Q: The target is the plasmid stabilization system protein ParE from Sphingomonadaceae: MKQLIWSPTAQADLAAVDDFLYDEDPDFADRVALSSVRSARLLLDWPFAGSPWGDGGQHKWRVKQTPYILIYRPVDDAIVILHVLHERQNWGIEP

The starting binder is a nanobody, numbered sequentially along its chain: EVQLVESGGGLVQPGGSLRLSCAASGFTFSDYRVAWFRQAPGKEREGVSGILSSGGSTYYADSVKGRFTISSDNAKNTVYLQMNSLRPEDTAVYYCARFLVARAATLIPELVAYWGKGTLVTVSS

Structure prediction before any mutation:
């Protein structure tokens, strides 16, 4: 059975998103956190549903009904979430 | 690696008290919310109490307010749940949990990043 793994970087990204949103709209912050987890869990059934990003096995997957994108890598026994990024930001990372 | 180790469960009479401990390691303790959940036989796992260790912010489920107290010892990376005035309906396996986010208001299991193995609390006359 595949595991869902949040890398240390992805956990920090999600925490920063939550901190950014919480003071302005706590209900939306909660929905983003939940939607991030639920969107990521779909990848357990559909590991390659996200669009390829680069040639190193990384993929992009939208957090449903939010402007946030998960960068992830499917591996033998896991889906590894590498980053949580806003769709309108310069990400400053390469695949 | 993240580890959460619960202790302090046991058998206690109604009206009695227990203190649960959760020893945490493998992460920066002050950055994350730690909470207690419980699961009684045939029921879904439910949130009991949570704490954000950096600020002392605490919250409690309505069913335990006034009876349970959550606290932390940041030097020992340990969260405590003092349970007083215990009732038979408090019988459950109690789980320590570390959340993905620090400030989510809702204690829902889907936001938990890591679970402990649980400690059984039995309240019976």
């Amino acid at each position: 059975m595949k595991q869902l793994i949040w890398s240390p970087t992805a956990q920090a990204d999600l925490a920063a998103v939550d901190d950014f949103l919480y003071d302005e709209d706590p209900d939306f912050a909660d929905r983003v956190a939940l939607s991030s987890v639920r969107s990521a869990r779909l990848l357990l059934d559909w590991p390659f549903a996200g669009s390829p990003w680069g040639d190193g096995g990384q993929h992009k997957w939208r957090v449903k009904q939010t402007p946030y994108i998960l960068i992830y890598r499917p591996v033998d026994d896991a889906i590894v979430i590498l980053h949580v990024l806003h769709e309108r930001q310069n990400w400053g990372i390469e695949p | 690696e993240v580890q959460l180790v619960e202790s302090g469960g046991g058998l206690v009479q109604p009206g009695g008290s227990l203190r649960l401990s959760c020893a945490a390691s493998g992460f920066t303790f002050s950055d994350y919310r730690v909470a207690w959940f419980r699961q009684a036989p045939g029921k879904e796992r439910e949130g009991v109490s949570g704490i954000l260790s950096s600020g002392g912010s605490t919250y409690y489920a309505d069913s335990v307010k006034g009876r349970f107290t959550i606290s932390s010892d940041n030097a020992k990376n340990t969260v405590y749940l003092q349970m007083n005035s215990l009732r038979p309906e408090d019988t459950a396996v109690y789980y320590c949990a570390r959340f993905l986010v620090a400030r989510a208001a809702t204690l829902i299991p889907e936001l938990v990043a890591y679970w402990g193995k649980g400690t059984l609390v039995t309240v019976s006359s």

A: Every structure and binding outcome here is computed, and none is measured.

Q: Does E110→Q undermine what the starting design, our incumbent, already does well against the target?

A: Yes, it is predicted to weaken binding. E110, in the binder's CDR3 loop, forms a salt bridge with R38 on a target helix. Glutamine has nearly the same shape but no charge, and the variant finds no reliable binding arrangement. That suggests the negative charge matters here. The starting design stays.

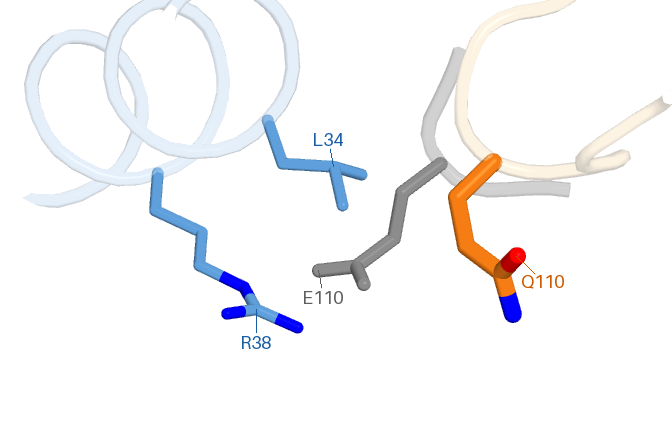
E110→Q is shown near target L34 and R38, with the old side chain gray, the new one orange and the target's residues blue. Throughout, dashed lines are the polar contacts of just the one model drawn; some don't hold up in repeat predictions, and the text doesn't count them.

Q: Gain, loss or no change from L111→D?

A: A predicted loss. The binder's L111, also in CDR3, rests against target A33 and L34, a nonpolar stretch of helix. With aspartate there, the complex cannot be modelled with confidence. Burying a charge against those side chains would probably cost its contact with water and offer nothing in return.

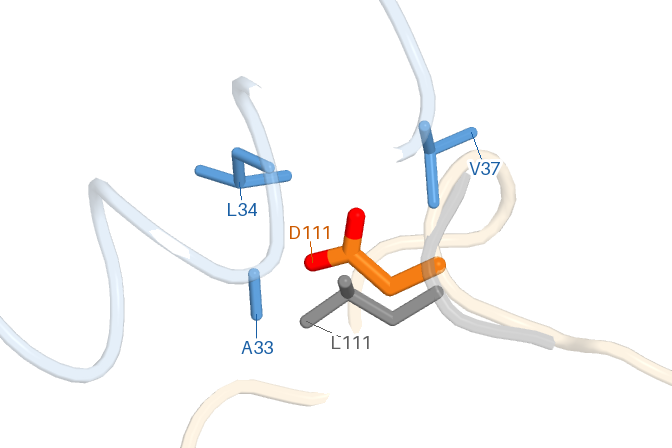
L111→D is shown with target A33, L34 and V37, the variant laid onto the earlier design's pose.

Q: Is it true that T106→G would leave binding to the target unaffected?

A: Yes, essentially unaffected in the prediction. The CDR3 residue T106 only grazes target D30, and glycine makes no lasting contact with the target. The threonine side chain seems to contribute little, but removing it brings no advantage, so the incumbent stays.

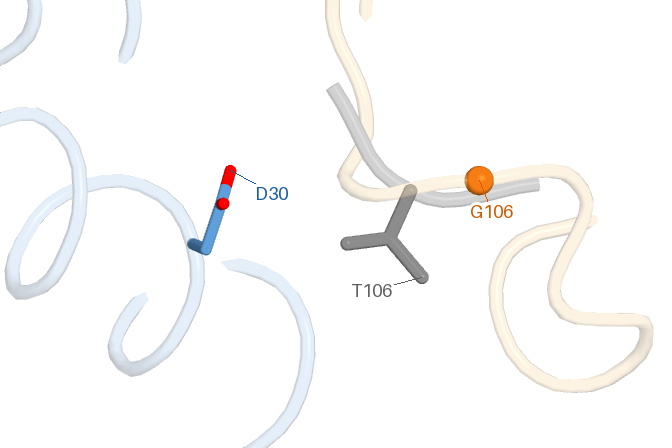
T106→G is shown beside target D30.

Q: In which direction does A105→S push binding?

A: Nowhere; computed binding stays about level. The binder's A105 brushes target Y22 and D30, while serine hydrogen-bonds to D30 through both its backbone and its side chain. New hydrogen bonds need not bring a net gain, perhaps because they only replace bonds those groups already make with water. The replacement is not kept.

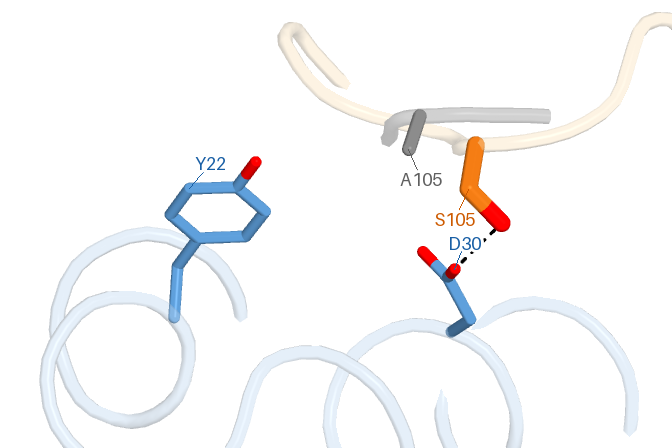
A105→S is shown with target Y22 and D30.

Q: If L111→P were made, would you call the result a stronger or weaker binder?

A: Weaker, by prediction. Leucine's contact with target A33 and L34 gives way to a complex with no dependable arrangement. Proline is nonpolar, but it has less reach, restricts the backbone and lacks an amide hydrogen. It may both cover the patch poorly and distort CDR3, so leucine stays.

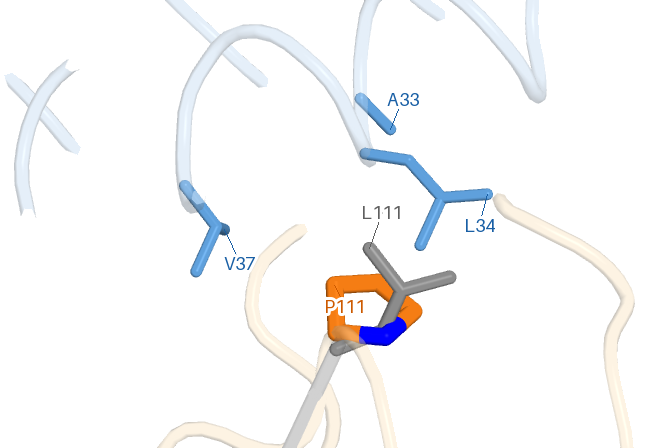
L111→P is shown with target A33, L34 and V37, the variant laid onto the earlier design's pose.

Q: True or false: L100→R makes the nanobody a weaker binder of the target.

A: True, it is predicted to become weaker. L100, in CDR3, nestles against target W6 on a strand and L14 on a helix. The arginine variant has no convincing placement on the target. A long, charged side chain is probably a poor fit for this hydrophobic site, and the incumbent is unchanged.

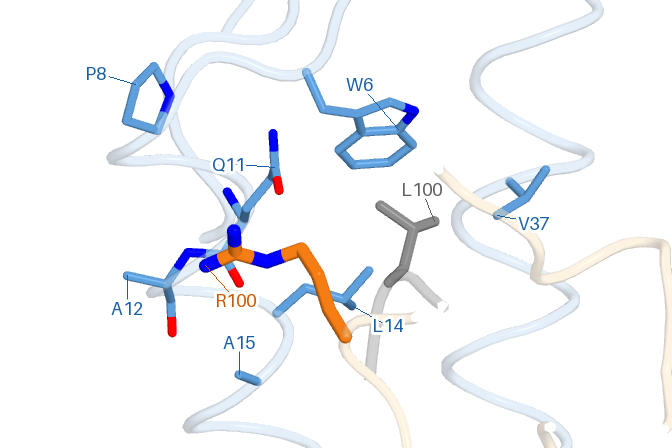
L100→R is shown among target residues including W6, Q11, L14 and V37, the variant laid onto the earlier design's pose.

Q: Does Y114→I undermine what the incumbent already does well?

A: No, it keeps pace in the prediction. The binder's Y114, at the end of CDR3, hydrogen-bonds to target Q11. Isoleucine cannot make that bond and has no steady contact with the target. This design appears able to spare it, possibly because binder R98 also bonds to Q11. With nothing gained, tyrosine stays.

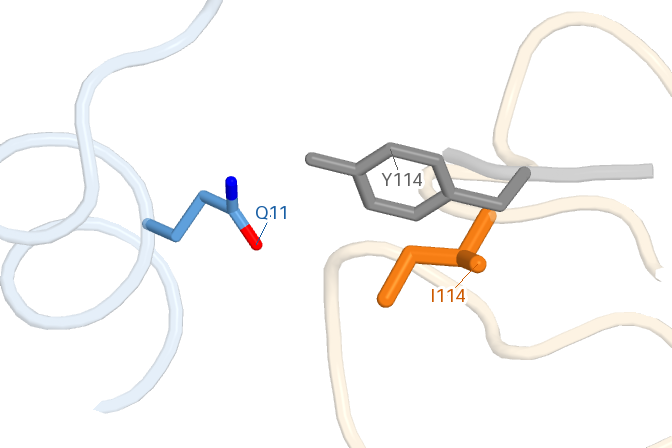
Y114→I is shown beside target Q11.

Q: Gain, loss or no change from Y114→N?

A: No change to speak of in modelled binding. Asparagine can form hydrogen bonds, but it is much shorter than tyrosine and does not maintain the link to target Q11. Elsewhere, binder R103 picks up a salt bridge with target D18. The starting design remains the incumbent.

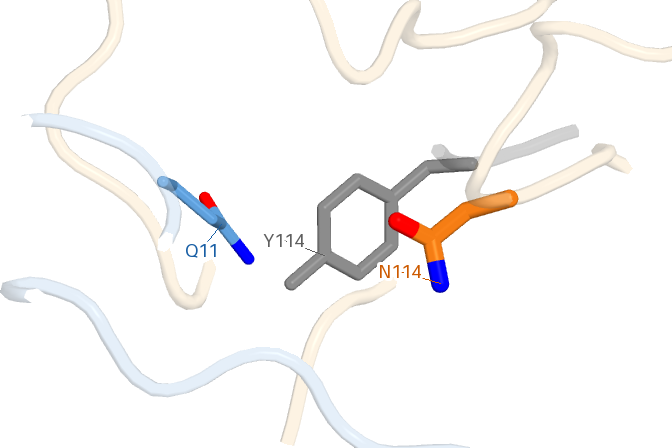
Y114→N is shown beside target Q11.

Q: Is it true that R103→H would leave binding unaffected?

A: No, binding is predicted to rise. The CDR3 residue R103 forms salt bridges with target D19 and D23 and leans on Y22. Histidine gives up those bridges, but hydrogen-bonds to target D18 through its backbone and side chain while lying against D19 and Y22. A compact polar ring may fit this acidic helix face better than a long, flexible arginine, even without a full positive charge. This variant becomes the incumbent.

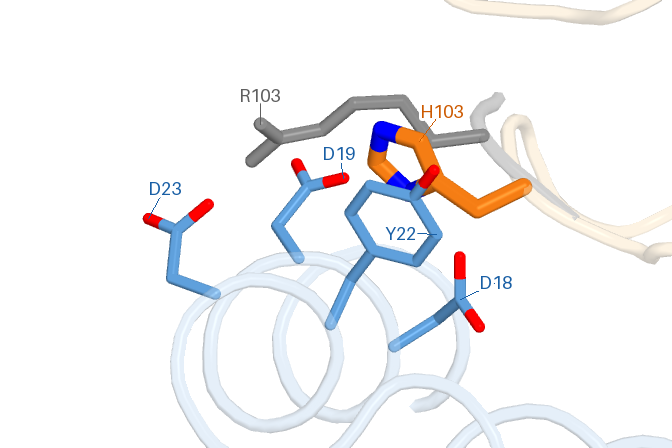
R103→H is shown with target D18, D19, Y22 and D23.

Q: In which direction does L100→I push binding?

A: Downward, according to the prediction. Isoleucine still touches target W6 and L14, as leucine does. Farther away, though, binder E110 loses its close packing against target R38, and binder Y114 loses its hydrogen bond to target Q11. Isoleucine branches nearer the backbone, which may seat the loop differently. Hydrophobicity alone does not seem enough here, and leucine is retained.

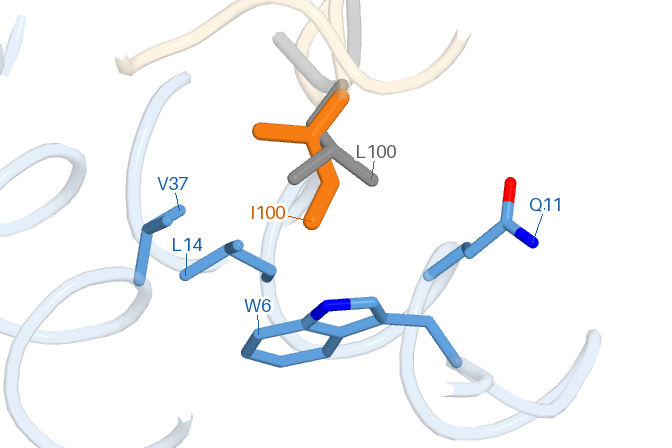
L100→I is shown with target W6, Q11, L14 and V37.

Q: If L111→I were made, would you call the result stronger or weaker?

A: Neither; predicted binding is comparable to before. Leucine touches target A33 and L34, whereas isoleucine touches A33 and V37. Binder T106 now meets target L34, and binder V101 loses target A33. Binder E110 gives up its contact with target R38, salt bridge included, and settles against R41. These changes seem to offset one another, so that particular bridge is not indispensable in every setting. The incumbent stays.

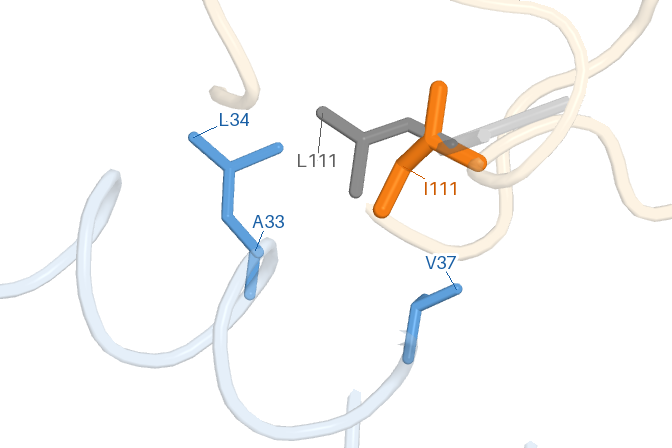
L111→I is shown with target A33, L34 and V37.

Q: True or false: L111→M makes the nanobody a weaker binder.

A: False, it is predicted to become stronger. Methionine keeps leucine's contacts with target A33 and L34 and extends to V37. Binder E110 also shifts its packing from target R38 to R41. A flexible, unbranched nonpolar chain plausibly follows this helix surface more closely. The new incumbent carries R103→H + L111→M.

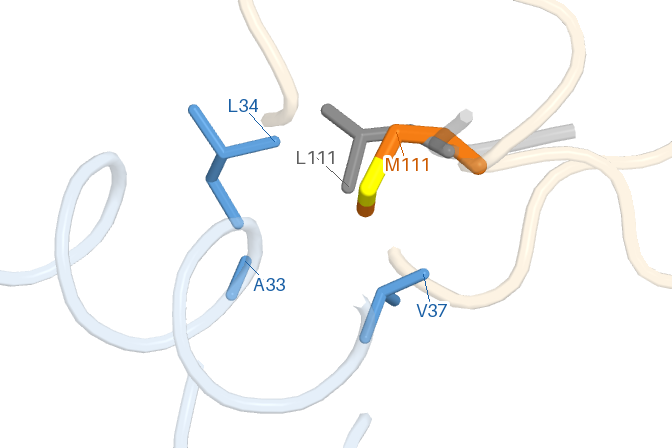
L111→M is shown with target A33, L34 and V37.

Q: Does H103→D undermine what the incumbent already does well?

A: Yes, it undermines predicted binding severely. Histidine hydrogen-bonds to target D18 and lies against D18, D19 and Y22. Aspartate keeps only the Y22 contact and brings its negative charge close to D18. Binder V101 also loses target A33, although binder E110 regains its packing against target R38. Repulsion from the acidic patch is the likely cause, consistent with both arginine and histidine being accepted here. Histidine stays.

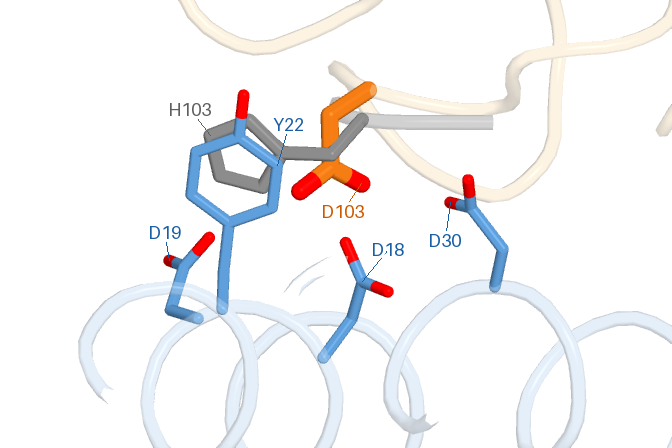
H103→D is shown with target D18, D19, Y22 and D30.

Q: Gain, loss or no change from Y114→I on the present incumbent?

A: A predicted loss. Tyrosine now lies against target Q11 as well as hydrogen-bonding to it, and isoleucine sustains neither interaction. The same replacement was neutral in the starting design, so Y114 may matter more alongside binder H103 and M111. A neutral result in one background need not carry over to another. Tyrosine is kept.

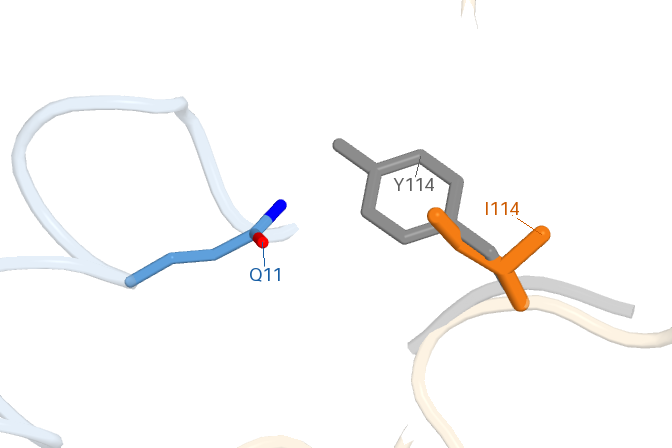
Y114→I is shown next to target Q11.

Q: Is it true that A104→M would leave binding unaffected?

A: No, modelled binding rises. The CDR3 residue A104 hardly reaches target D30, while methionine makes firm contact with it. Binder I108 also gains contact with target L34. In exchange, binder H103 loses its side-chain hydrogen bond to target D18, and binder E110 its packing against target R41. The longer side chain probably fills space that alanine leaves open, and may help settle the loop. A104→M joins the incumbent.

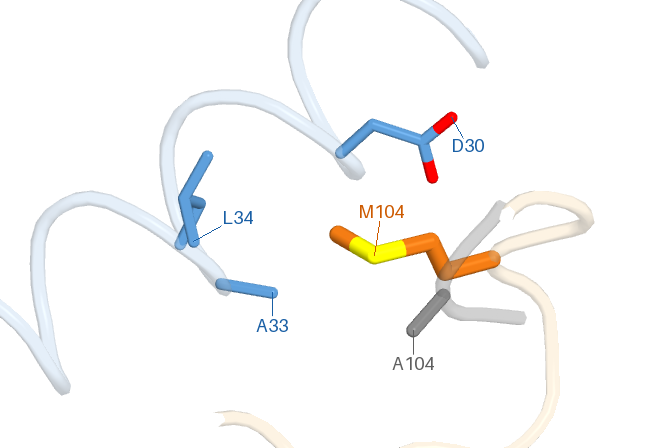
A104→M is shown with target D30, A33 and L34.

Q: In which direction does L100→Q push binding?

A: Steeply downward in the prediction. Leucine touches target W6, Q11 and L14. Glutamine touches and hydrogen-bonds to Q11 but leaves W6 and L14, and the binder shifts on the target. Binder R98 loses its bond to Q11 and binder V101 loses target L14 and A33, while binder I108 gains target V37. The new polar bond appears to be a poor exchange for a hydrophobic anchor, so leucine stays.

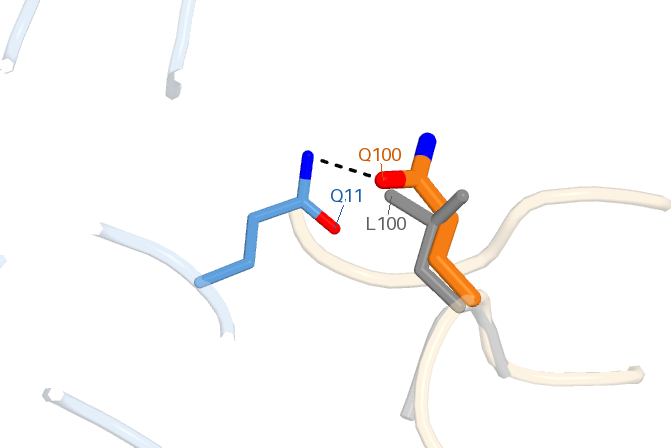
L100→Q is shown with target Q11, the old binder laid onto the new pose.

Q: If M111→L were made, would you call the result stronger or weaker?

A: Much weaker, by prediction. Leucine here touches target A33, L34 and V37, just as methionine does, and the only contact lost is the packing of binder Y114 against target Q11. The direction agrees with the earlier preference for methionine, but the contacts do not explain the size of the drop. Methionine is retained.

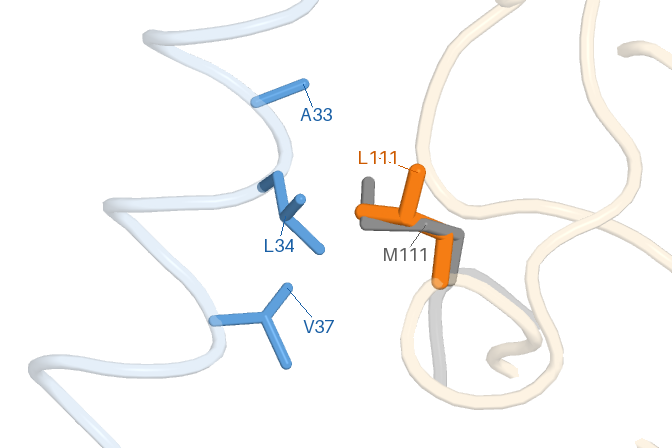
M111→L is shown with target A33, L34 and V37.

Q: Which design comes out best overall?

A: The one carrying R103→H + A104→M + L111→M. It is predicted to bind far better than the starting design, and its interface is modelled with confidence.

Its sequence is: EVQLVESGGGLVQPGGSLRLSCAASGFTFSDYRVAWFRQAPGKEREGVSGILSSGGSTYYADSVKGRFTISSDNAKNTVYLQMNSLRPEDTAVYYCARFLVAHMATLIPEMVAYWGKGTLVTVSS

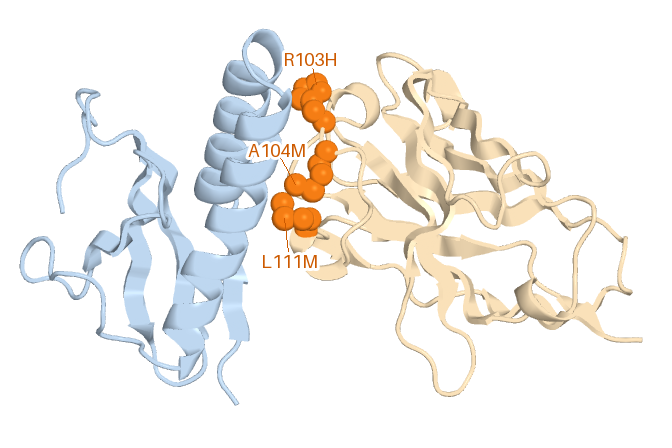
The whole final complex is shown with the target pale blue, the binder pale orange and the side chains that differ from the start as orange spheres.

Q: What does this target want from a binder?

A: The predictions favor a CDR3 that lays well-fitted nonpolar side chains along the target's helices. Binder position 100 needs leucine against target W6, Q11 and L14, where even isoleucine falls short. Position 111 does best with methionine across target A33, L34 and V37, and position 104 prefers methionine to alanine against target D30. Binder V101, on target L14, D18 and A33, and binder I108, on target L34, add to this surface, though neither was varied.

Among polar contacts, the predictions favor histidine at 103, which in the final design lies against target D18, D19 and Y22, bonding to D18 through its backbone and also to D19. They favor glutamate at 110, where it forms salt bridges with target R38 and R41. Tyrosine at 114 is worth keeping, since it joins binder R98 in holding target Q11. The small replacements tried at 105 and 106 make little difference.

They argue against arginine or glutamine at 100, aspartate or proline at 111, a negative charge at 103 and removing the charge at 110.